Biochemist: The target is a CBS domain protein from Desulfovibrionaceae, possibly just one domain of it, and the design is a 63-residue minibinder.

Target: MLLRKRAWDIVREDYPRLREDDSLAEAMRKLNACVSDGSGSLCALVMDDEGHLKGALSIWDTMRFMEDNLLRTGSLRGIEEDGFDRIFRNACKVAGSSVVADLMDRDMTVVGPDEPILLVLESFVKKGRSYAVVVEAGKVIGTIMISDVFREISGEIICRS

Starting design: METERERFRRRFREALRELERRYRENGGDPRVLPEVARERAGSGDAAFHFLLKLLQFFINLPN

How does it sit?

Structural biologist: Every structure and change in binding here is computed, and none is measured. The binder's first helix runs along the target's Trp60, Met63, Arg64, Glu67 and Leu71. Its short second helix reaches the target's Leu42 and Trp60, and its third lays mostly hydrophobic side chains against the target's Met28, Met63, Met66, Phe84 and Phe88. This design is our first baseline.

Biochemist: What would you expect R9N+E20A+F58G to do to binding?

Structural biologist: Probably weaken it greatly, so the baseline stays. The variant has no reliable placement. In the baseline, the binder's Arg9 and Glu20 form salt bridges, the former with the target's Glu67 and Asp68 and the latter with its Arg64, while binder Phe58 rests against target Met28 and Thr62. Charge pairing and nonpolar bulk go together, so no single mutation can be blamed.

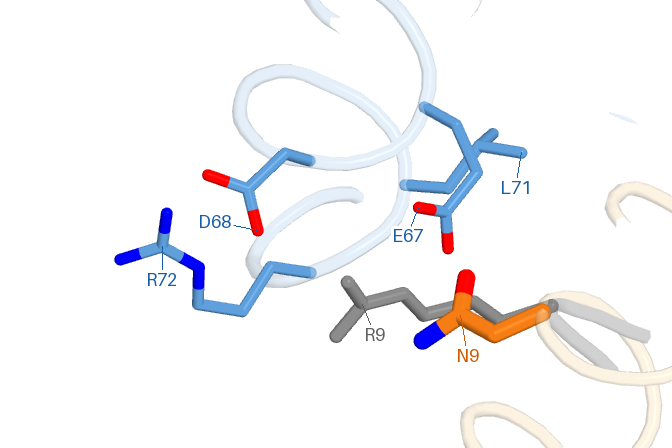
R9N, overlaid on the earlier pose near target Glu67, Asp68, Leu71 and Arg72, with the old side chain gray, the new one orange and target residues blue. Only one of the repeated predictions is pictured each time, with dashes for its possible hydrogen bonds; a bond that most other predictions lack is treated as absent in the text.

Biochemist: Does L33E+A46E+F58M make a better or a worse binder?

Structural biologist: A far worse one by prediction, with no dependable pose. The binder's Leu33 lies against the target's Trp60, where a carboxylate plausibly fits badly. But binder Ala46, which has no consistent contact, also becomes charged, and Phe58 loses its ring, so the cause is unresolved.

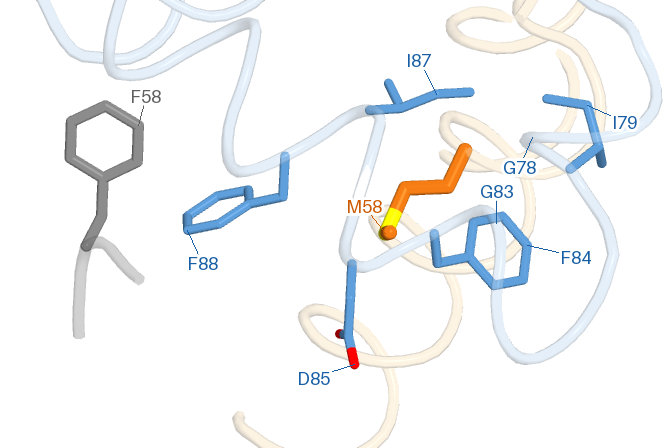
F58M, overlaid on the earlier pose, with target residues including Ile79, Phe84, Ile87 and Phe88.

Biochemist: Is L54M expected to enhance or reduce affinity?

Structural biologist: Expected to do neither, so it is not kept. At this third-helix position, methionine retains leucine's contacts with the target's Met63 and Met66 and trades Phe88 for Phe84. One flexible nonpolar side chain seems able to stand in for another.

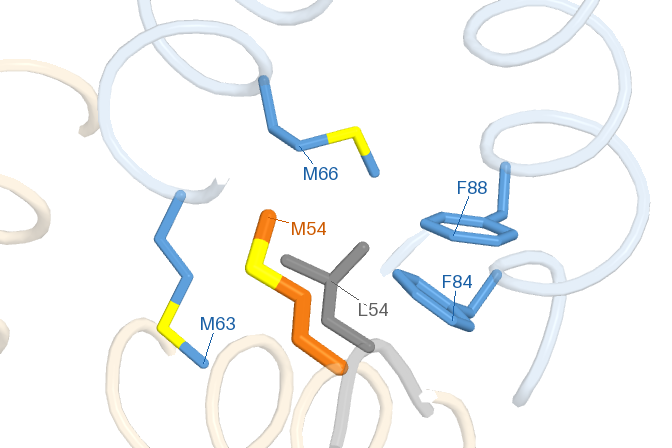
L54M with target Met63, Met66, Phe84 and Phe88.

Biochemist: Would H49Y be preferred over the baseline?

Structural biologist: No, the baseline is predicted to bind better. The binder's His49, in the third helix, sits against the target's Phe84, whereas the tyrosine only grazes target Ile79. The larger ring apparently gives up a contact without finding a good replacement.

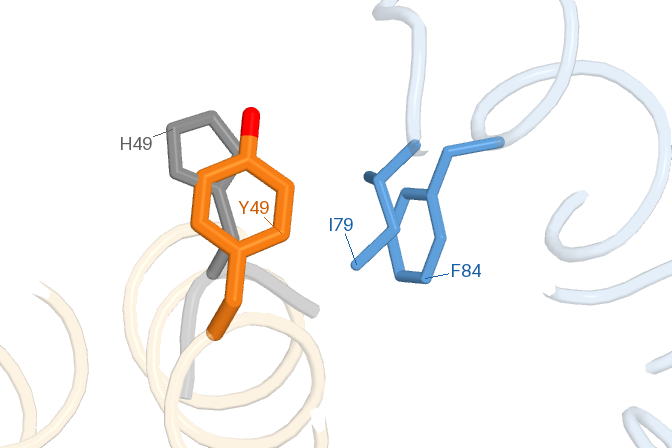
H49Y with target Ile79 and Phe84.

Biochemist: Weaker or stronger with H49Y+L54M+I59F?

Structural biologist: Stronger in the prediction, and this becomes the baseline. The binder's Tyr49 now keeps the contact with target Phe84 and hydrogen-bonds to Glu81, while its Met54 has the same partners leucine had. Binder Ile59 touched the target's Val35 and made backbone hydrogen bonds to Asn32 and Ser36; phenylalanine turns instead to the target's Ile59 and Met63.

Neither H49Y nor L54M helps alone, so the new ring may help seat the third helix differently. I59F is not tested by itself, though, and the credit belongs to the combination.

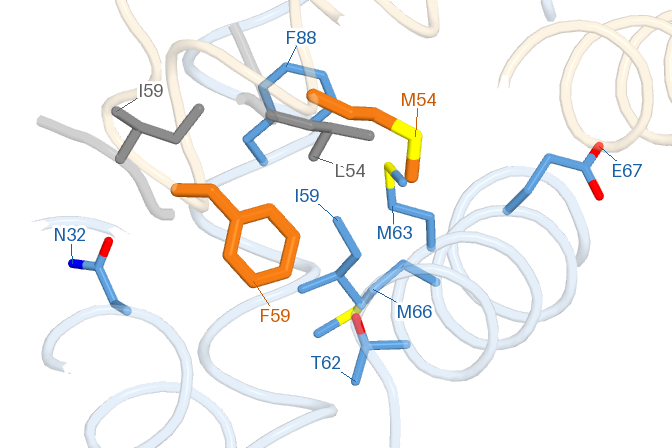
I59F and L54M with target residues including Ile59, Thr62, Met63, Met66 and Phe88.

Biochemist: Evaluate F12L: better, worse or equivalent?

Structural biologist: Worse, as modelled. Both side chains at this first-helix position touch the target's Glu67, and the binder even gains contacts with target Leu70 elsewhere. The contacts do not explain the loss, though leucine may cover less surface than the ring.

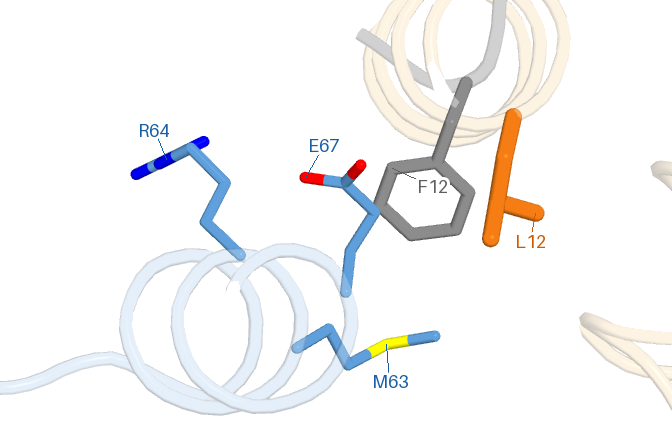
F12L with target Met63, Arg64 and Glu67.

Biochemist: What should L55E do to binding?

Structural biologist: Probably weaken it severely, and no convincing pose emerges. The binder's Leu55 lies against the target's Met63, in the middle of the nonpolar surface. A glutamate there would presumably have to shed water without a positive partner to compensate.

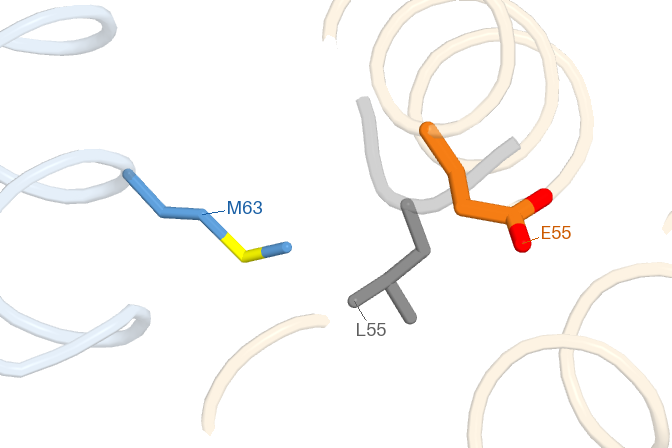
L55E with target Met63.

Biochemist: Does F50L give a better or a worse binder?

Structural biologist: A better one by prediction, and it joins the baseline. The binder's Phe50 presses against the target's Leu71, Phe84 and Phe88, while leucine only brushes these, along with Glu67 and Leu76. Elsewhere, binder Arg5 gains a hydrogen bond to the backbone of target Glu67, and binder Arg13 meets target Arg64, despite their like charges. Perhaps the smaller side chain lets the first helix settle more comfortably.

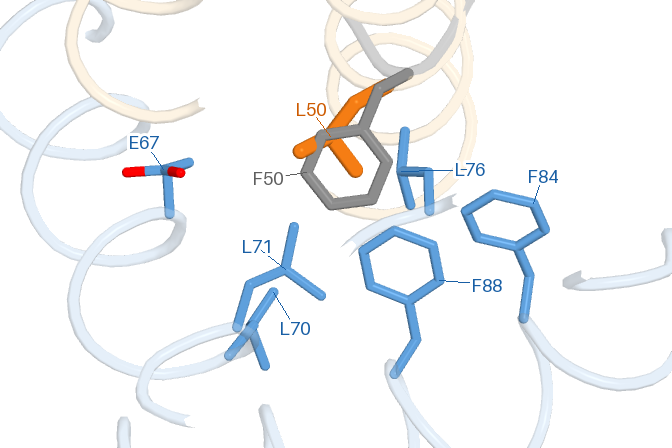
F50L with target Glu67, Leu70, Leu71, Leu76, Phe84 and Phe88.

Biochemist: Is E20V+Y49E+N60Y expected to enhance or reduce affinity?

Structural biologist: Expected to reduce it sharply, leaving the placement uncertain. The binder's Glu20 now hydrogen-bonds to the target's Trp60 and Ser130, which a valine side chain cannot do. Y49E removes the ring from target Phe84 and could put a negative charge near Glu81. N60Y enlarges a loop residue that scarcely reaches target Asn32 and Ser36. Any of these could contribute.

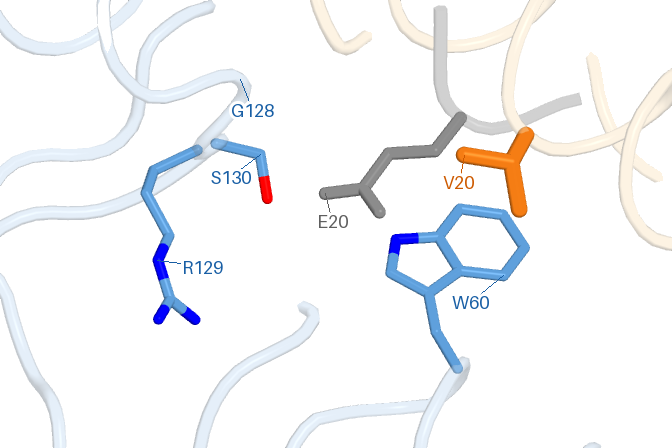
E20V with target Trp60, Gly128, Arg129 and Ser130.

Biochemist: Would R24Q+F57M+N60T be preferred over the baseline?

Structural biologist: No, the baseline should bind better. The binder's Arg24 hydrogen-bonds to the backbone of target Gly128, and the shorter glutamine loses that bond, touching Ser130 and Ile146. Binder Met57 keeps the contact with target Phe88 and adds Phe84, and binder Thr60 hydrogen-bonds to target Asn32. Those gains evidently fall short, perhaps because binder Arg5 also lets go of target Glu67.

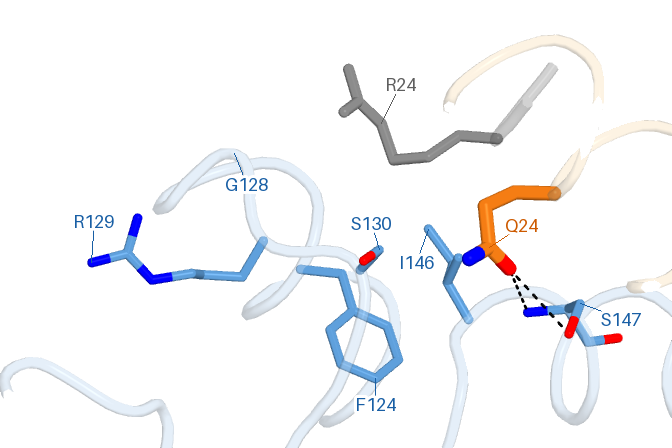
R24Q with target residues including Gly128, Arg129, Ser130 and Ile146.

Biochemist: Weaker or stronger with F58W?

Structural biologist: Weaker, the prediction says. Tryptophan meets the same target residues as phenylalanine, namely Met28, Met66, Phe88 and Ala91, but the backbone hydrogen bond to Asn32 disappears. Binder Arg5 also moves away from target Glu67. I would infer that the bigger ring nudges the binder out of position.

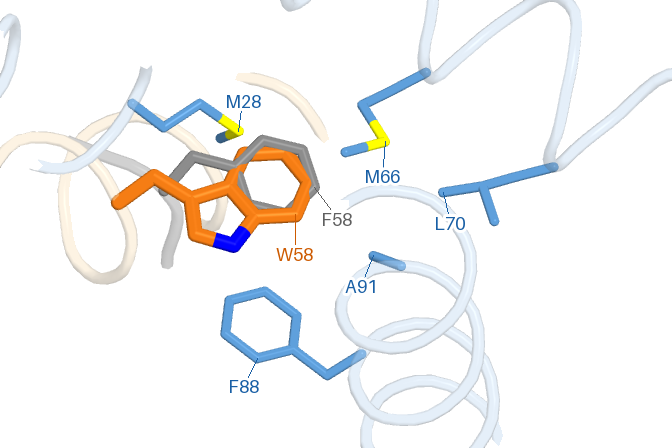
F58W with target Met28, Met66, Leu70, Phe88 and Ala91.

Biochemist: Evaluate R5A+Y49H+F57E: better, worse or equivalent?

Structural biologist: Computed to be far worse. The binder's Arg5 forms a salt bridge with target Glu67 and hydrogen-bonds to the backbone of Glu67 and Leu71; alanine merely skims Leu71. Binder His49 holds neither of the tyrosine's target partners, Glu81 and Phe84, and binder Glu57 puts a charge against target Phe88. Each looks costly, but their shares are unknown.

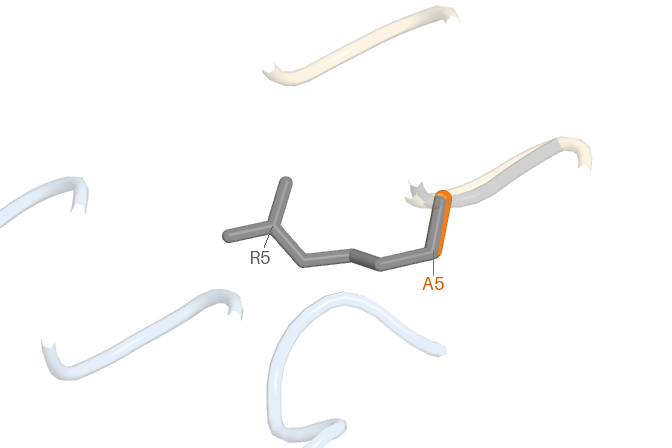
R5A, with the old binder overlaid on the new pose and no target residue near enough to draw.

Biochemist: What do you expect from R13Y?

Structural biologist: Probably weaker binding. The binder's Arg13 sits beside the target's Arg64, but it also forms a salt bridge with Asp68. Tyrosine keeps the Arg64 contact and offers Asp68 a neutral hydrogen bond. The salt bridge seems to be worth more than relief from the like charge.

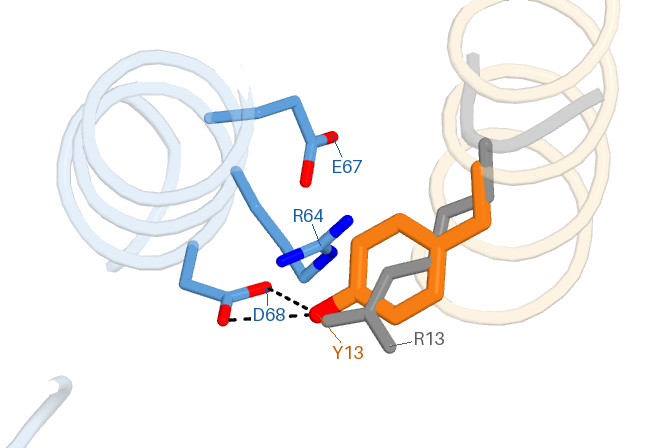
R13Y with target Arg64, Glu67 and Asp68.

Biochemist: Does R5V+Y49I+F58W make a better or a worse binder?

Structural biologist: A much worse one, as predicted. The binder's Val5 cannot supply arginine's polar bonds and only grazes target Leu71 and Leu76, and its Ile49 finds no lasting partner. Binder Trp58 loses target Met28 as well as the bond to Asn32. F58W is already unfavorable alone, and the other losses plausibly add to it.

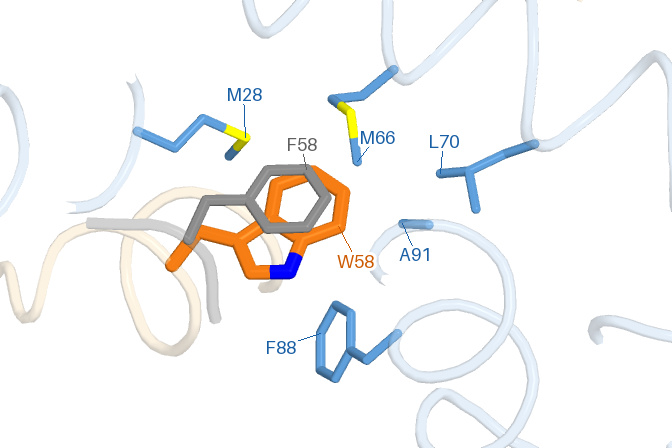
F58W with target Met28, Met66, Leu70, Phe88 and Ala91.

Biochemist: Is Y23F+R24V+N60L expected to enhance or reduce affinity?

Structural biologist: Expected to do neither, so the baseline stands. The binder's Phe23 keeps the target's Leu42 and Trp60 but loses Ser130. Binder Val24 gives up the bond to target Gly128 and lies against Ile146, Ser147 and Phe150, while binder Leu60 meets target Asn32. New nonpolar contact may offset the lost polar bond, so arginine is not indispensable at binder position 24.

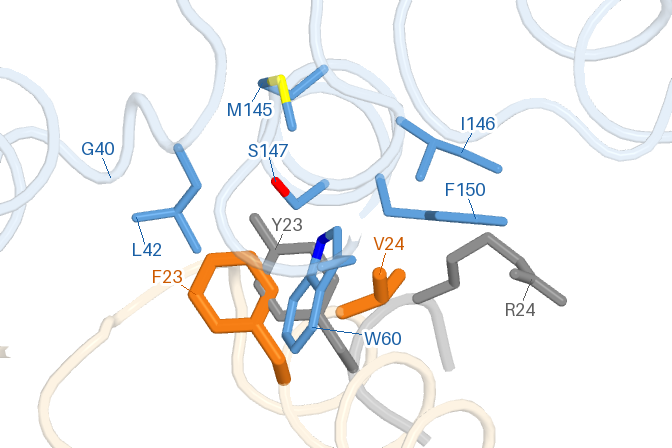
R24V and Y23F with target residues including Leu42, Trp60, Ile146, Ser147 and Phe150.

Biochemist: Would G27F be preferred over the baseline?

Structural biologist: No, the baseline is predicted to bind far better, and the variant has no trustworthy pose. The binder's Gly27, in the loop after the first helix, only just reaches the target's Ser147 and Phe150. A ring may not fit there, or the turn may need backbone angles that glycine adopts most easily.

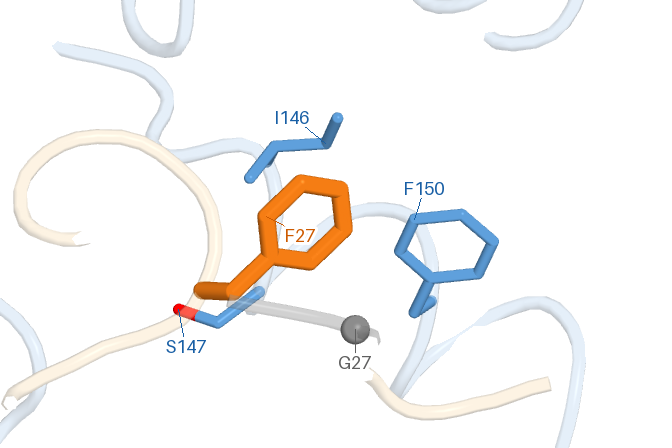
G27F, overlaid on the earlier pose, with target Ile146, Ser147 and Phe150.

Biochemist: Weaker or stronger with L16Y+R24G+A46S?

Structural biologist: Much weaker in the model. The binder's Leu16 nestles against the target's Trp60, Met63 and Arg64; tyrosine gains a hydrogen bond to Glu67 but loses Trp60. Binder Gly24 drops arginine's contacts and may destabilize the helix, while binder position 46 stays peripheral, brushing target Ile79 instead of Leu76. I suspect the first two mutations, but neither is isolated.

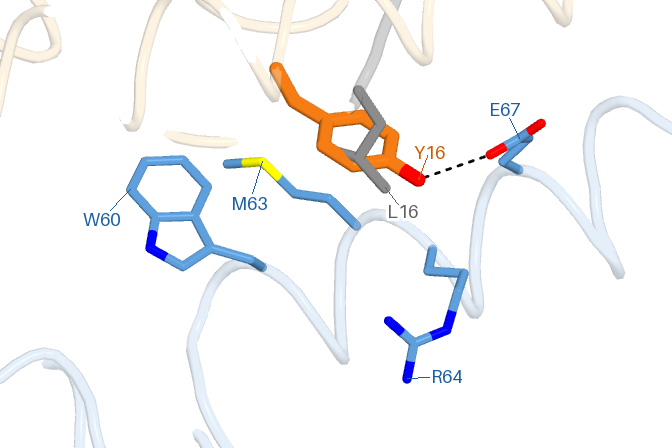
L16Y with target Trp60, Met63, Arg64 and Glu67.

Biochemist: Which design comes out best overall?

Structural biologist: The one carrying H49Y+F50L+L54M+I59F. It is predicted to bind far better than the starting design, with a confidently modelled interface.

Final design: METERERFRRRFREALRELERRYRENGGDPRVLPEVARERAGSGDAAFYLLLKMLQFFFNLPN

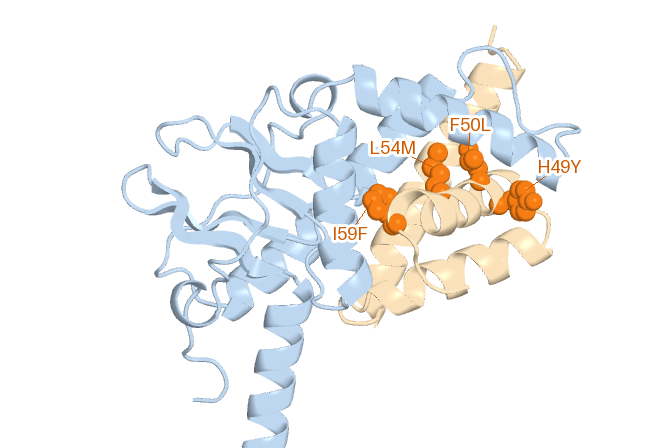
The whole final complex, with the target pale blue, the binder pale orange and side chains that differ from the start as orange spheres.

Biochemist: So what does this target want from a binder?

Structural biologist: The predictions favor a nonpolar third helix against the target's Met63, Met66, Phe84 and Phe88. On the binder, that means leucine or methionine at 54, leucine at 55, phenylalanine at 58 and the smaller leucine at 50. Tyr49 and Phe59 are favored as part of a combination with Met54.

Along the first helix, they favor keeping the binder's Phe12, and its Arg13 paired with target Asp68. Evidence from combined mutations also supports binder Arg5 at target Glu67, and binder Leu16, Glu20 and Leu33 around target Trp60. The binder's positions 23, 24 and 60 accept a joint nonpolar swap.

They disfavor charge on the binder's hydrophobic face, most clearly at 55, an oversized ring at 58 and bulk in place of Gly27.